# A helical minibinder against a peroxiredoxin

The starting design is an 88-residue helical minibinder that sits against a largely loop-built surface of a thioredoxin-dependent peroxiredoxin from Pseudomonadota.

Target sequence: MSIQIGDIAPIFQILLDDGKRITSDFYKNNKNIILYFYPKDNTPGCTMEAENFRDAYEEISSLDTIVIGVSRDSMKSHMNFKKKYQLPFNLIADIESDVVQKYNVLIEKSMFNKTYMGIDRSTFLIDKAGIVRKIWRNVKVTNHVSSVIEEIKQLKL

Starting binder sequence: DNVAKLTDAELRAAINRYRDEFIENYGLGDVPDLNEIISALEGFIRQIEAAGLDHTQAYRRAQEVLASFRRARARARAEEARRHHHHQ

The two are predicted to dock like this:
């Protein structure tokens, strides 16, 4: 079944910069989570999206909210991406496609009539109780981060 | 899926959309990704040829995009070779 608004968000692991591993339950009762999915590090669209979240991160933090990004790039790629663009939030290296499958964002895509499995650019807003409150699929990067922030404010999370 | 069902303008728009989406989301610096998109585009061009549409502007556009991806792949391969050389 596809994940829906109102569902308990599937639990995921986050490997922190110091090598320690936590689960998303760490943030329960403390922070909302913006969990966003993007195709690949260091590409024009994915970089703009990450920079937009970075540039808004102080405001997002003031709303008791953190950002976590997910792609299937390696942790080495993520660390280079974070350093290059000074990203203040964690990135999950979902190499085994576990999180992308749990959130239904690994979908069949087509380019030049050839199909492949790719990440649908998506964002999930998860409240402090661990409940999915909003889902954006097929995200276009322009104005997306501001829309997510407006939703947090409207929902008074 | 059937290129013959599209007008020349629709086919050109689809080619441009696929090119733009690939560049936006996967970039032009990763040889494995470029191998995949080049293979897909080569197959797409064969579909256009099989439909008898190899005289159209869409066909010319597809060839231009393929050449562009091949140049990007050559550049990406050269850049990778330079990085490996520096580690010696």
């Amino acid at each position: 079944m596809s994940i829906q608004i109102g569902d308990i968000a599937p639990i995921f692991q986050i490997l922190l910069d110091d090598g320690k591993r936590i689960t998303s339950d760490f943030y329960k009762n403390n922070k909302n989570i913006i969990l966003y999915f993007y195709p690949k590090d260091n590409t024009p669209g994915c970089t703009m999206e990450a920079e937009n979240f970075r540039d808004a991160y102080e405001e997002i933090s003031s709303l008791d909210t953190i950002v976590i990004g997910v792609s299937r790039d390696s942790m080495k790629s993520h660390m280079n991406f974070k350093k290059k663009y000074q990203l203040p939030f964690n990135l999950i290296a979902d190499i085994e496609s576990d999180v992308v499958q749990k959130y239904n964002v690994l979908i069949e895509k087509s380019m030049f009539n050839k199909t492949y499995m790719g990440i649908d650019r998506s964002t999930f807003l998860i409240d402090k109780a661990g409940i999915v409150r909003k889902i954006w699929r097929n995200v276009k990067v322009t104005n997306h981060v501001s829309s997510v922030i407006e939703e947090i404010k409207q929902l008074k999370l | 899926d059937n290129v013959a069902k599209l007008t020349d303008a629709e086919l050109r728009a689809a080619i441009n959309r696929y090119r733009d989406e690939f560049i936006e989301n996967y970039g032009l610096g990763d040889v494995p990704d470029l191998n995949e998109i080049i293979s897909a585009l080569e197959g797409f061009i064969r579909q256009i040829e099989a439909a008898g549409l190899d005289h159209t502007q869409a066909y010319r556009r597809a060839q231009e995009v393929l050449a562009s991806f091949r140049r990007a792949r050559a550049r990406a391969r050269a850049e990778e070779a330079r990085r490996h050389h520096h580690h010696q």

All structures and outcomes here come from prediction rather than measurement, so real binding may differ.

The binder gathers Tyr18, Phe22, Ile37, Leu41, Phe44 and Phe69, from three helices, around the target's Met111 and Phe112. At the end of the first helix, binder Glu24, Asn25 and Tyr26 lie along the target stretch from Pro39 to Gly45. Nearby, binder Asp30 and Asp33 form salt bridges with target Lys40.

## Tyr18Trp, Phe22Val, Ile23Val and Ile37Asn

The variant with Tyr18Trp, Phe22Val, Ile23Val and Ile37Asn ranks far worse than the start, which remains the current lead. In the start, binder Tyr18, Phe22 and Ile37 cover the target's Met111 and Phe112 patch, while Ile23 only grazes target Pro44. The variant cannot be placed reliably. A smaller residue at 22 and a polar one at 37 plausibly spoil the hydrophobic cover, though no mutation is isolated.

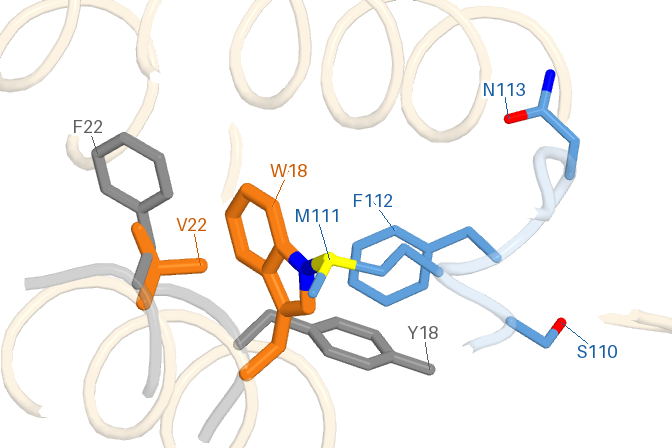
Tyr18Trp and Phe22Val near target Ser110 to Asn113, with old side chains in gray, new ones in orange and target residues in blue. These views use one predicted model apiece and draw its polar contacts as dashes; the text goes by what most predictions agree on, which may be fewer bonds.

## Glu21Asn, Ile37Lys, Phe44Leu and Gln47Asn

Combining Glu21Asn, Ile37Lys, Phe44Leu and Gln47Asn gives a large predicted loss. In the current lead, Glu21 hardly meets the target, but Ile37 and Phe44 both contact target Phe112, and Gln47 hydrogen-bonds to target Asn113. No dependable arrangement emerges for the variant. The likeliest liability is lysine's charge within a nonpolar contact, perhaps compounded by the shorter side chains at 44 and 47.

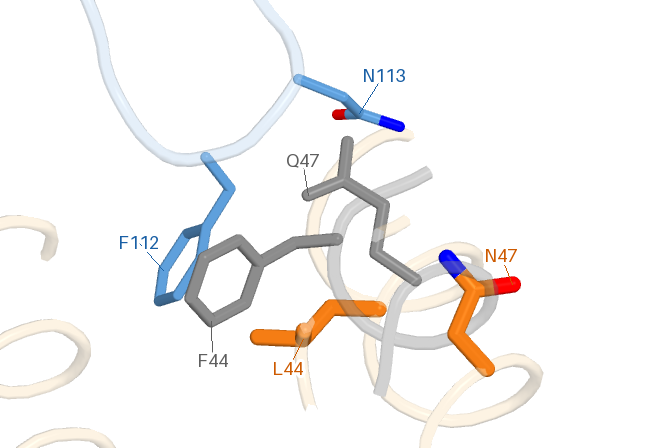
Phe44Leu and Gln47Asn beside target Phe112 and Asn113.

## Asp1Leu, Phe22Gln, Asn25Met and Tyr26Gln

Together, Asp1Leu, Phe22Gln, Asn25Met and Tyr26Gln are computed to be strongly unfavorable. Binder Asp1 contributes only a backbone hydrogen bond, whereas Phe22 and Tyr26 rest on target Met111 and Asn25 hydrogen-bonds to target Arg121. With the variant's position uncertain, the explanation is an inference: two aromatic faces disappear, and methionine is a poor partner for arginine's polar tip.

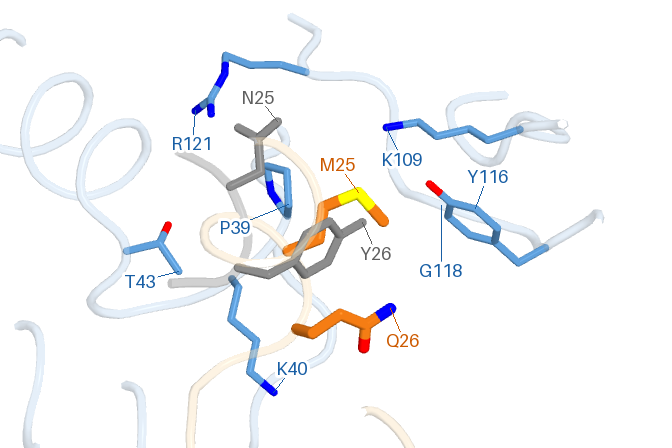
Asn25Met and Tyr26Gln among target residues including Pro39, Lys40, Thr43 and Arg121.

## Asp1Leu, Phe22Leu, Glu24Asp and Leu41Phe

Asp1Leu, Phe22Leu, Glu24Asp and Leu41Phe are expected to reduce affinity sharply. In the current lead, Phe22, Glu24 and Leu41 meet target Met111, Gly45 and Phe112, respectively. Their replacements keep the same broad chemistry, yet no convincing complex results. Shape may therefore matter as well as hydrophobicity, although the four effects cannot be separated.

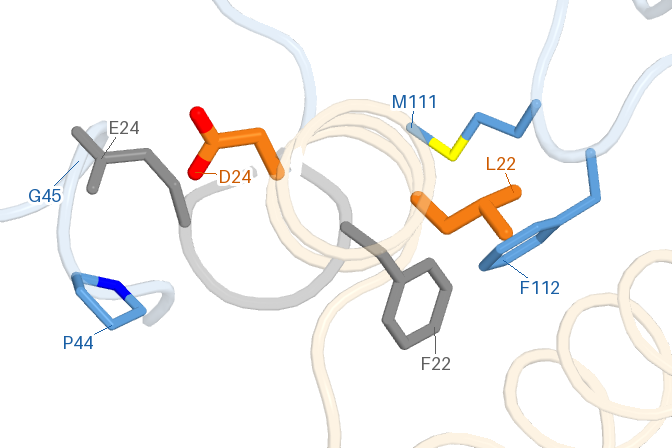
Glu24Asp and Phe22Leu overlaid on the earlier design's pose, with target Pro44, Gly45, Met111 and Phe112.

## Ile15Tyr

Ile15Tyr alone ranks far below the current lead. Binder Ile15, in the first helix, just brushes target Phe112, and the variant has no well-defined placement. So little contact is at stake that crowding seems the likelier cause: a long phenolic side chain could intrude on the space for Phe112 or disturb the binder's own helix packing.

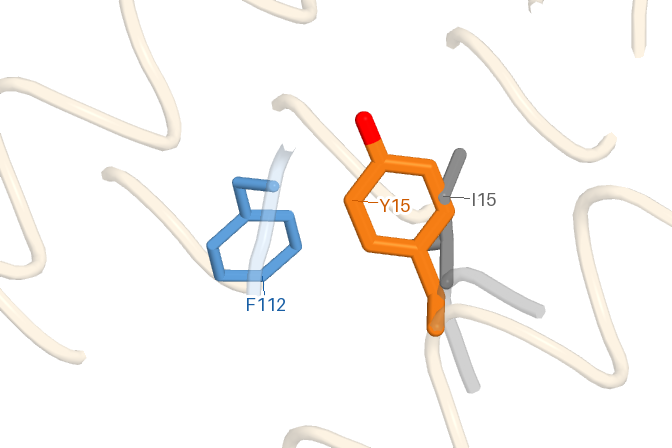
Ile15Tyr next to target Phe112.

## Tyr18Ile

Tyr18Ile brings a predicted loss, so the start stays in front. Like the tyrosine, the isoleucine touches target Met111 and Phe112, and binder Ile15 even gains packing against Phe112. These contacts do not explain the result. A side chain branched so close to the backbone may simply fit this spot less well.

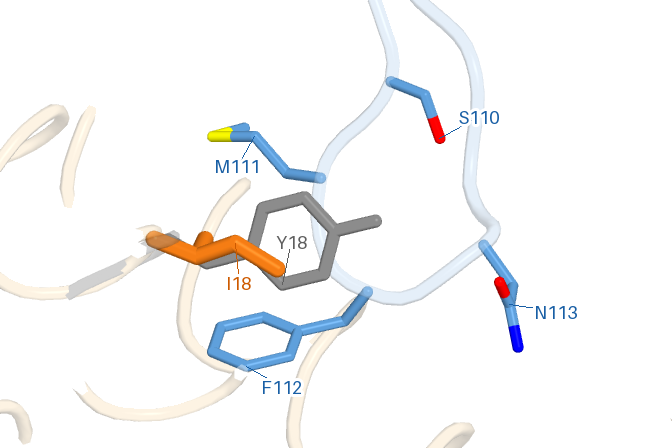
Tyr18Ile alongside target Ser110, Met111, Phe112 and Asn113.

## Glu24Trp

Glu24Trp is expected to enhance affinity, and this variant becomes the current lead. The glutamate lies against target Gly45 and makes backbone hydrogen bonds with it and with Thr43. Tryptophan gives up the Thr43 bond, keeps the one to Gly45, and spreads over target Pro44, Gly45, Met48 and Val141. The gain probably comes from the broad indole covering nonpolar surface that glutamate leaves unused.

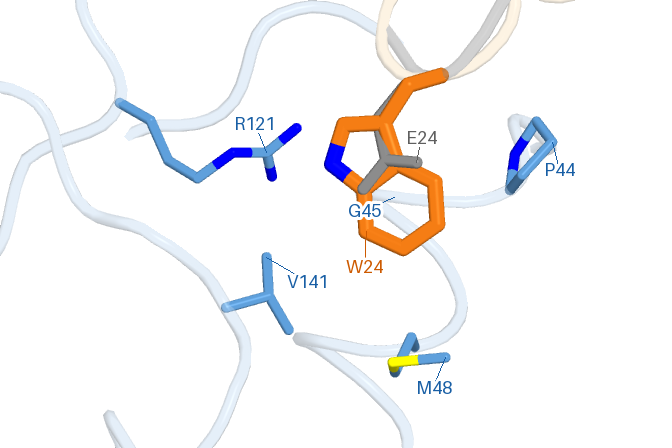
Glu24Trp with target Pro44, Gly45, Met48, Arg121 and Val141.

## Ile37Met

On the Trp24 background, Ile37Met is computed to be unfavorable. Methionine reaches target Met111 and Phe112 just as isoleucine does, but binder Ala40, a turn further along the second helix, loses the contact with Phe112 that it has in the current lead. Compact isoleucine may hold this wall of the pocket in better shape than a long, flexible chain.

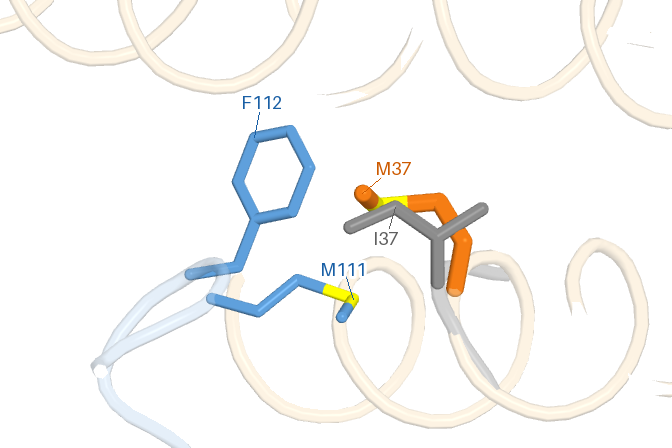
Ile37Met beside target Met111 and Phe112.

## Tyr26Thr and Asp33Gln

Pairing Tyr26Thr with Asp33Gln produces a large predicted loss. In the current lead, Tyr26 spans target Pro39 and Met111, while Asp33 forms a salt bridge with target Lys40. The variant's contacts are too uncertain to read. Threonine is probably too short to bridge those surfaces and glutamine lacks the charge, so either or both could be responsible.

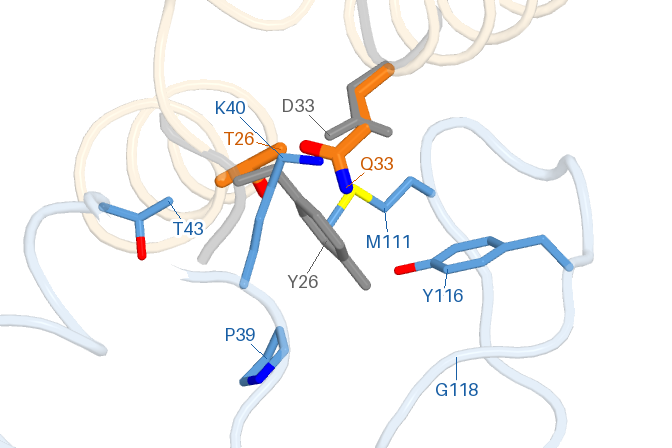
Tyr26Thr and Asp33Gln overlaid on the earlier design's pose, near target Pro39, Lys40, Met111 and Tyr116.

## Trp24Gln, Asn25Phe, Tyr26Trp and Ala40Trp

With Trp24Gln, Asn25Phe, Tyr26Trp and Ala40Trp, the design ranks much worse, and no trustworthy docking emerges. The mutations remove the indole over target Pro44 and Met48, along with the amide that bonds to target Arg121. They also add bulk at binder positions 26 and 40, the latter already against target Phe112 and Lys114. Lost contacts and crowding may both contribute.

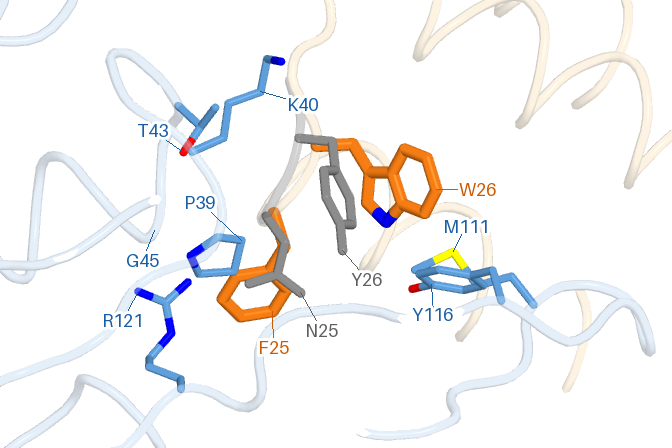
Tyr26Trp and Asn25Phe overlaid on the earlier design's pose, near target Pro39, Thr43, Met111 and Arg121.

## Asp1Leu and Glu36Met

Asp1Leu with Glu36Met yields a predicted gain, and both join Trp24 in the current lead. Binder position 1 keeps its backbone hydrogen bond to target Asn113. Position 36, on the second helix, trades a salt bridge with target Lys114 for packing against target Tyr116, while binder Tyr26 slips off target Met111. Methionine against an aromatic ring is a plausible source of the benefit, but Leu1 may share the credit.

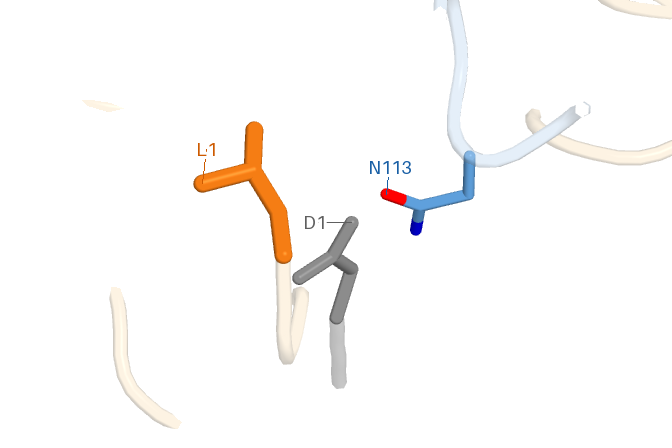
Asp1Leu next to target Asn113.

## Leu1Ser and Asn25Ser

Leu1Ser and Asn25Ser together are expected to reduce affinity and are not kept. The backbone bond from binder position 1 to target Asn113 persists. Ser25 retains the contacts with target Pro39 and Thr43 but loses the hydrogen bond to Arg121, and binder Glu21 no longer rests on target Met111. Serine is probably too short to reach the arginine, though the change at position 1 could also matter.

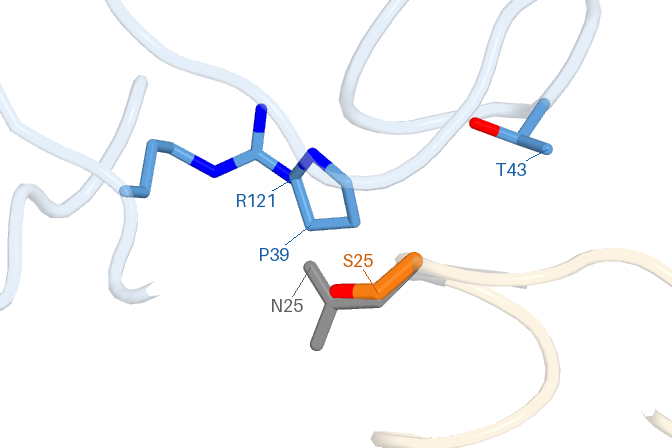
Asn25Ser with target Pro39, Thr43 and Arg121.

## Leu1Asn and Phe44Trp

The variant carrying Leu1Asn and Phe44Trp ranks worse than the current lead. Binder Asn1 preserves the backbone bond to target Asn113, and Trp44 meets target Phe112 and Asn113 as phenylalanine does. The unchanged partners leave the loss unexplained. The larger ring may sit less comfortably, or leucine may offer something these contacts miss.

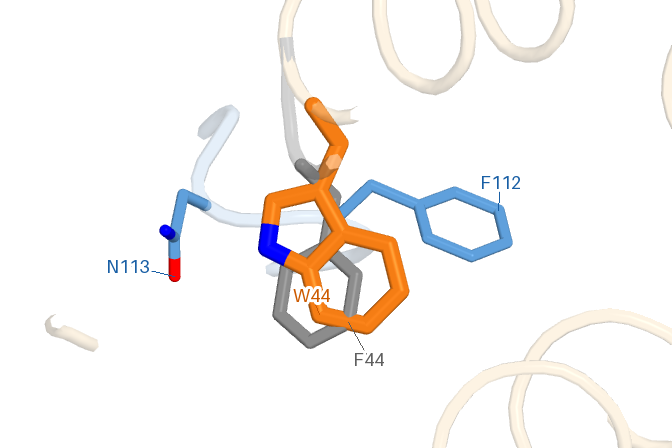
Phe44Trp beside target Phe112 and Asn113.

## Phe44Leu

Taken alone, Phe44Leu is computed to be unfavorable, so Phe44 stays. Leucine still touches target Phe112 but no longer reaches Asn113, and binder Glu21 loses its packing against target Met111. This suggests that the flat phenyl ring covers the target loop in a way that a smaller aliphatic group cannot.

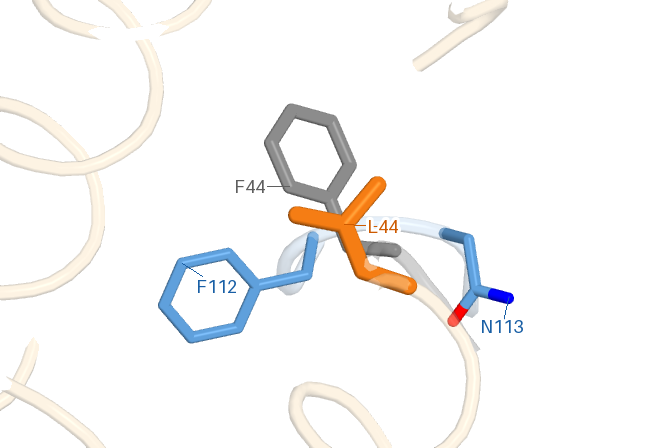
Phe44Leu with target Phe112 and Asn113.

## Tyr18Asp, Glu21Ser, Asn25Asp and Met36Trp

The combination of Tyr18Asp, Glu21Ser, Asn25Asp and Met36Trp ranks better and becomes the current lead. Binder Asp18 stays against target Met111 and Phe112 and adds a hydrogen bond to the Phe112 backbone. Asp25 keeps the contacts with target Pro39 and Thr43 while turning the hydrogen bond to Arg121 into a salt bridge. Ser21 largely withdraws from target Met111.

On the second helix, Trp36 extends beyond target Tyr116 to Met111 and Lys114, and the unchanged binder Tyr26 gains packing against target Lys40, Met111 and Tyr116. Better polar pairing and wider aromatic coverage could each help, but no single mutation can be credited.

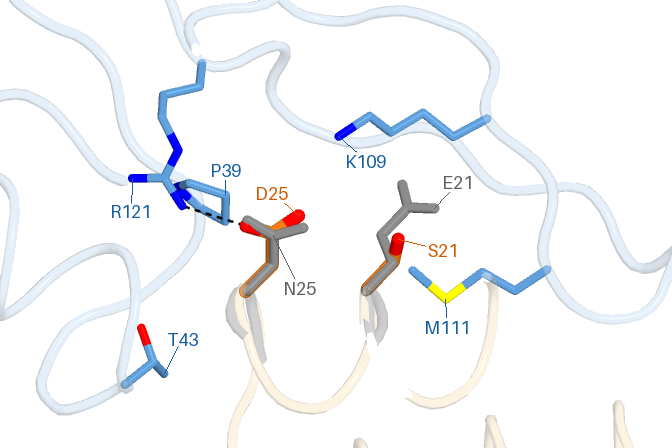
Asn25Asp and Glu21Ser among target Pro39, Thr43, Lys109, Met111 and Arg121.

## The resulting design

This last variant is the best overall and ranks far better than the start, with a confidently predicted interface. Relative to the start, it carries Asp1Leu, Tyr18Asp, Glu21Ser, Glu24Trp, Asn25Asp and Glu36Trp.

Final binder sequence: LNVAKLTDAELRAAINRDRDSFIWDYGLGDVPDLNWIISALEGFIRQIEAAGLDHTQAYRRAQEVLASFRRARARARAEEARRHHHHQ

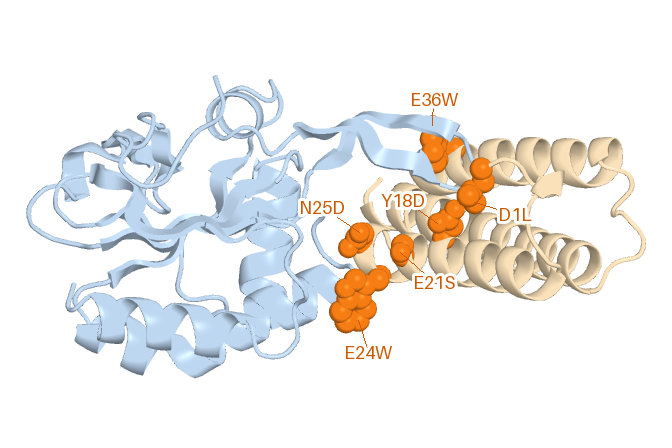
The whole final complex, with the target in pale blue, the binder in pale orange and side chains that differ from the start as orange spheres.

## What this target wants from a binder

The predictions favor a closely fitted hydrophobic pocket around target Met111 and Phe112, built from binder Phe22, Ile37, Ala40, Leu41, Phe44 and Phe69. Shape counts here: isoleucine is preferred to methionine at 37, and phenylalanine to leucine at 44. Binder position 18 need not be aromatic, since an aspartate that bonds to the target backbone is part of the best design, although isoleucine fares worse than tyrosine.

Around this pocket, they favor broad aromatic side chains. Binder Trp24, over target Pro44, Gly45, Met48 and Val141, has the clearest support because it is tested alone. Trp36 and Tyr26, both against target Met111 and Tyr116, are supported only by combined mutations. The favored design also meets the target's positive charges with carboxylates, placing Asp25 at target Arg121 and Asp30 and Asp33 at target Lys40.

The predictions argue against a bulky ring at binder position 15. Less directly, because these changes come in groups, they also discourage polar or charged residues at 37, smaller side chains at 22 and 26, extra bulk at 40 and 41, and a residue at 25 that cannot pair with the target's arginine.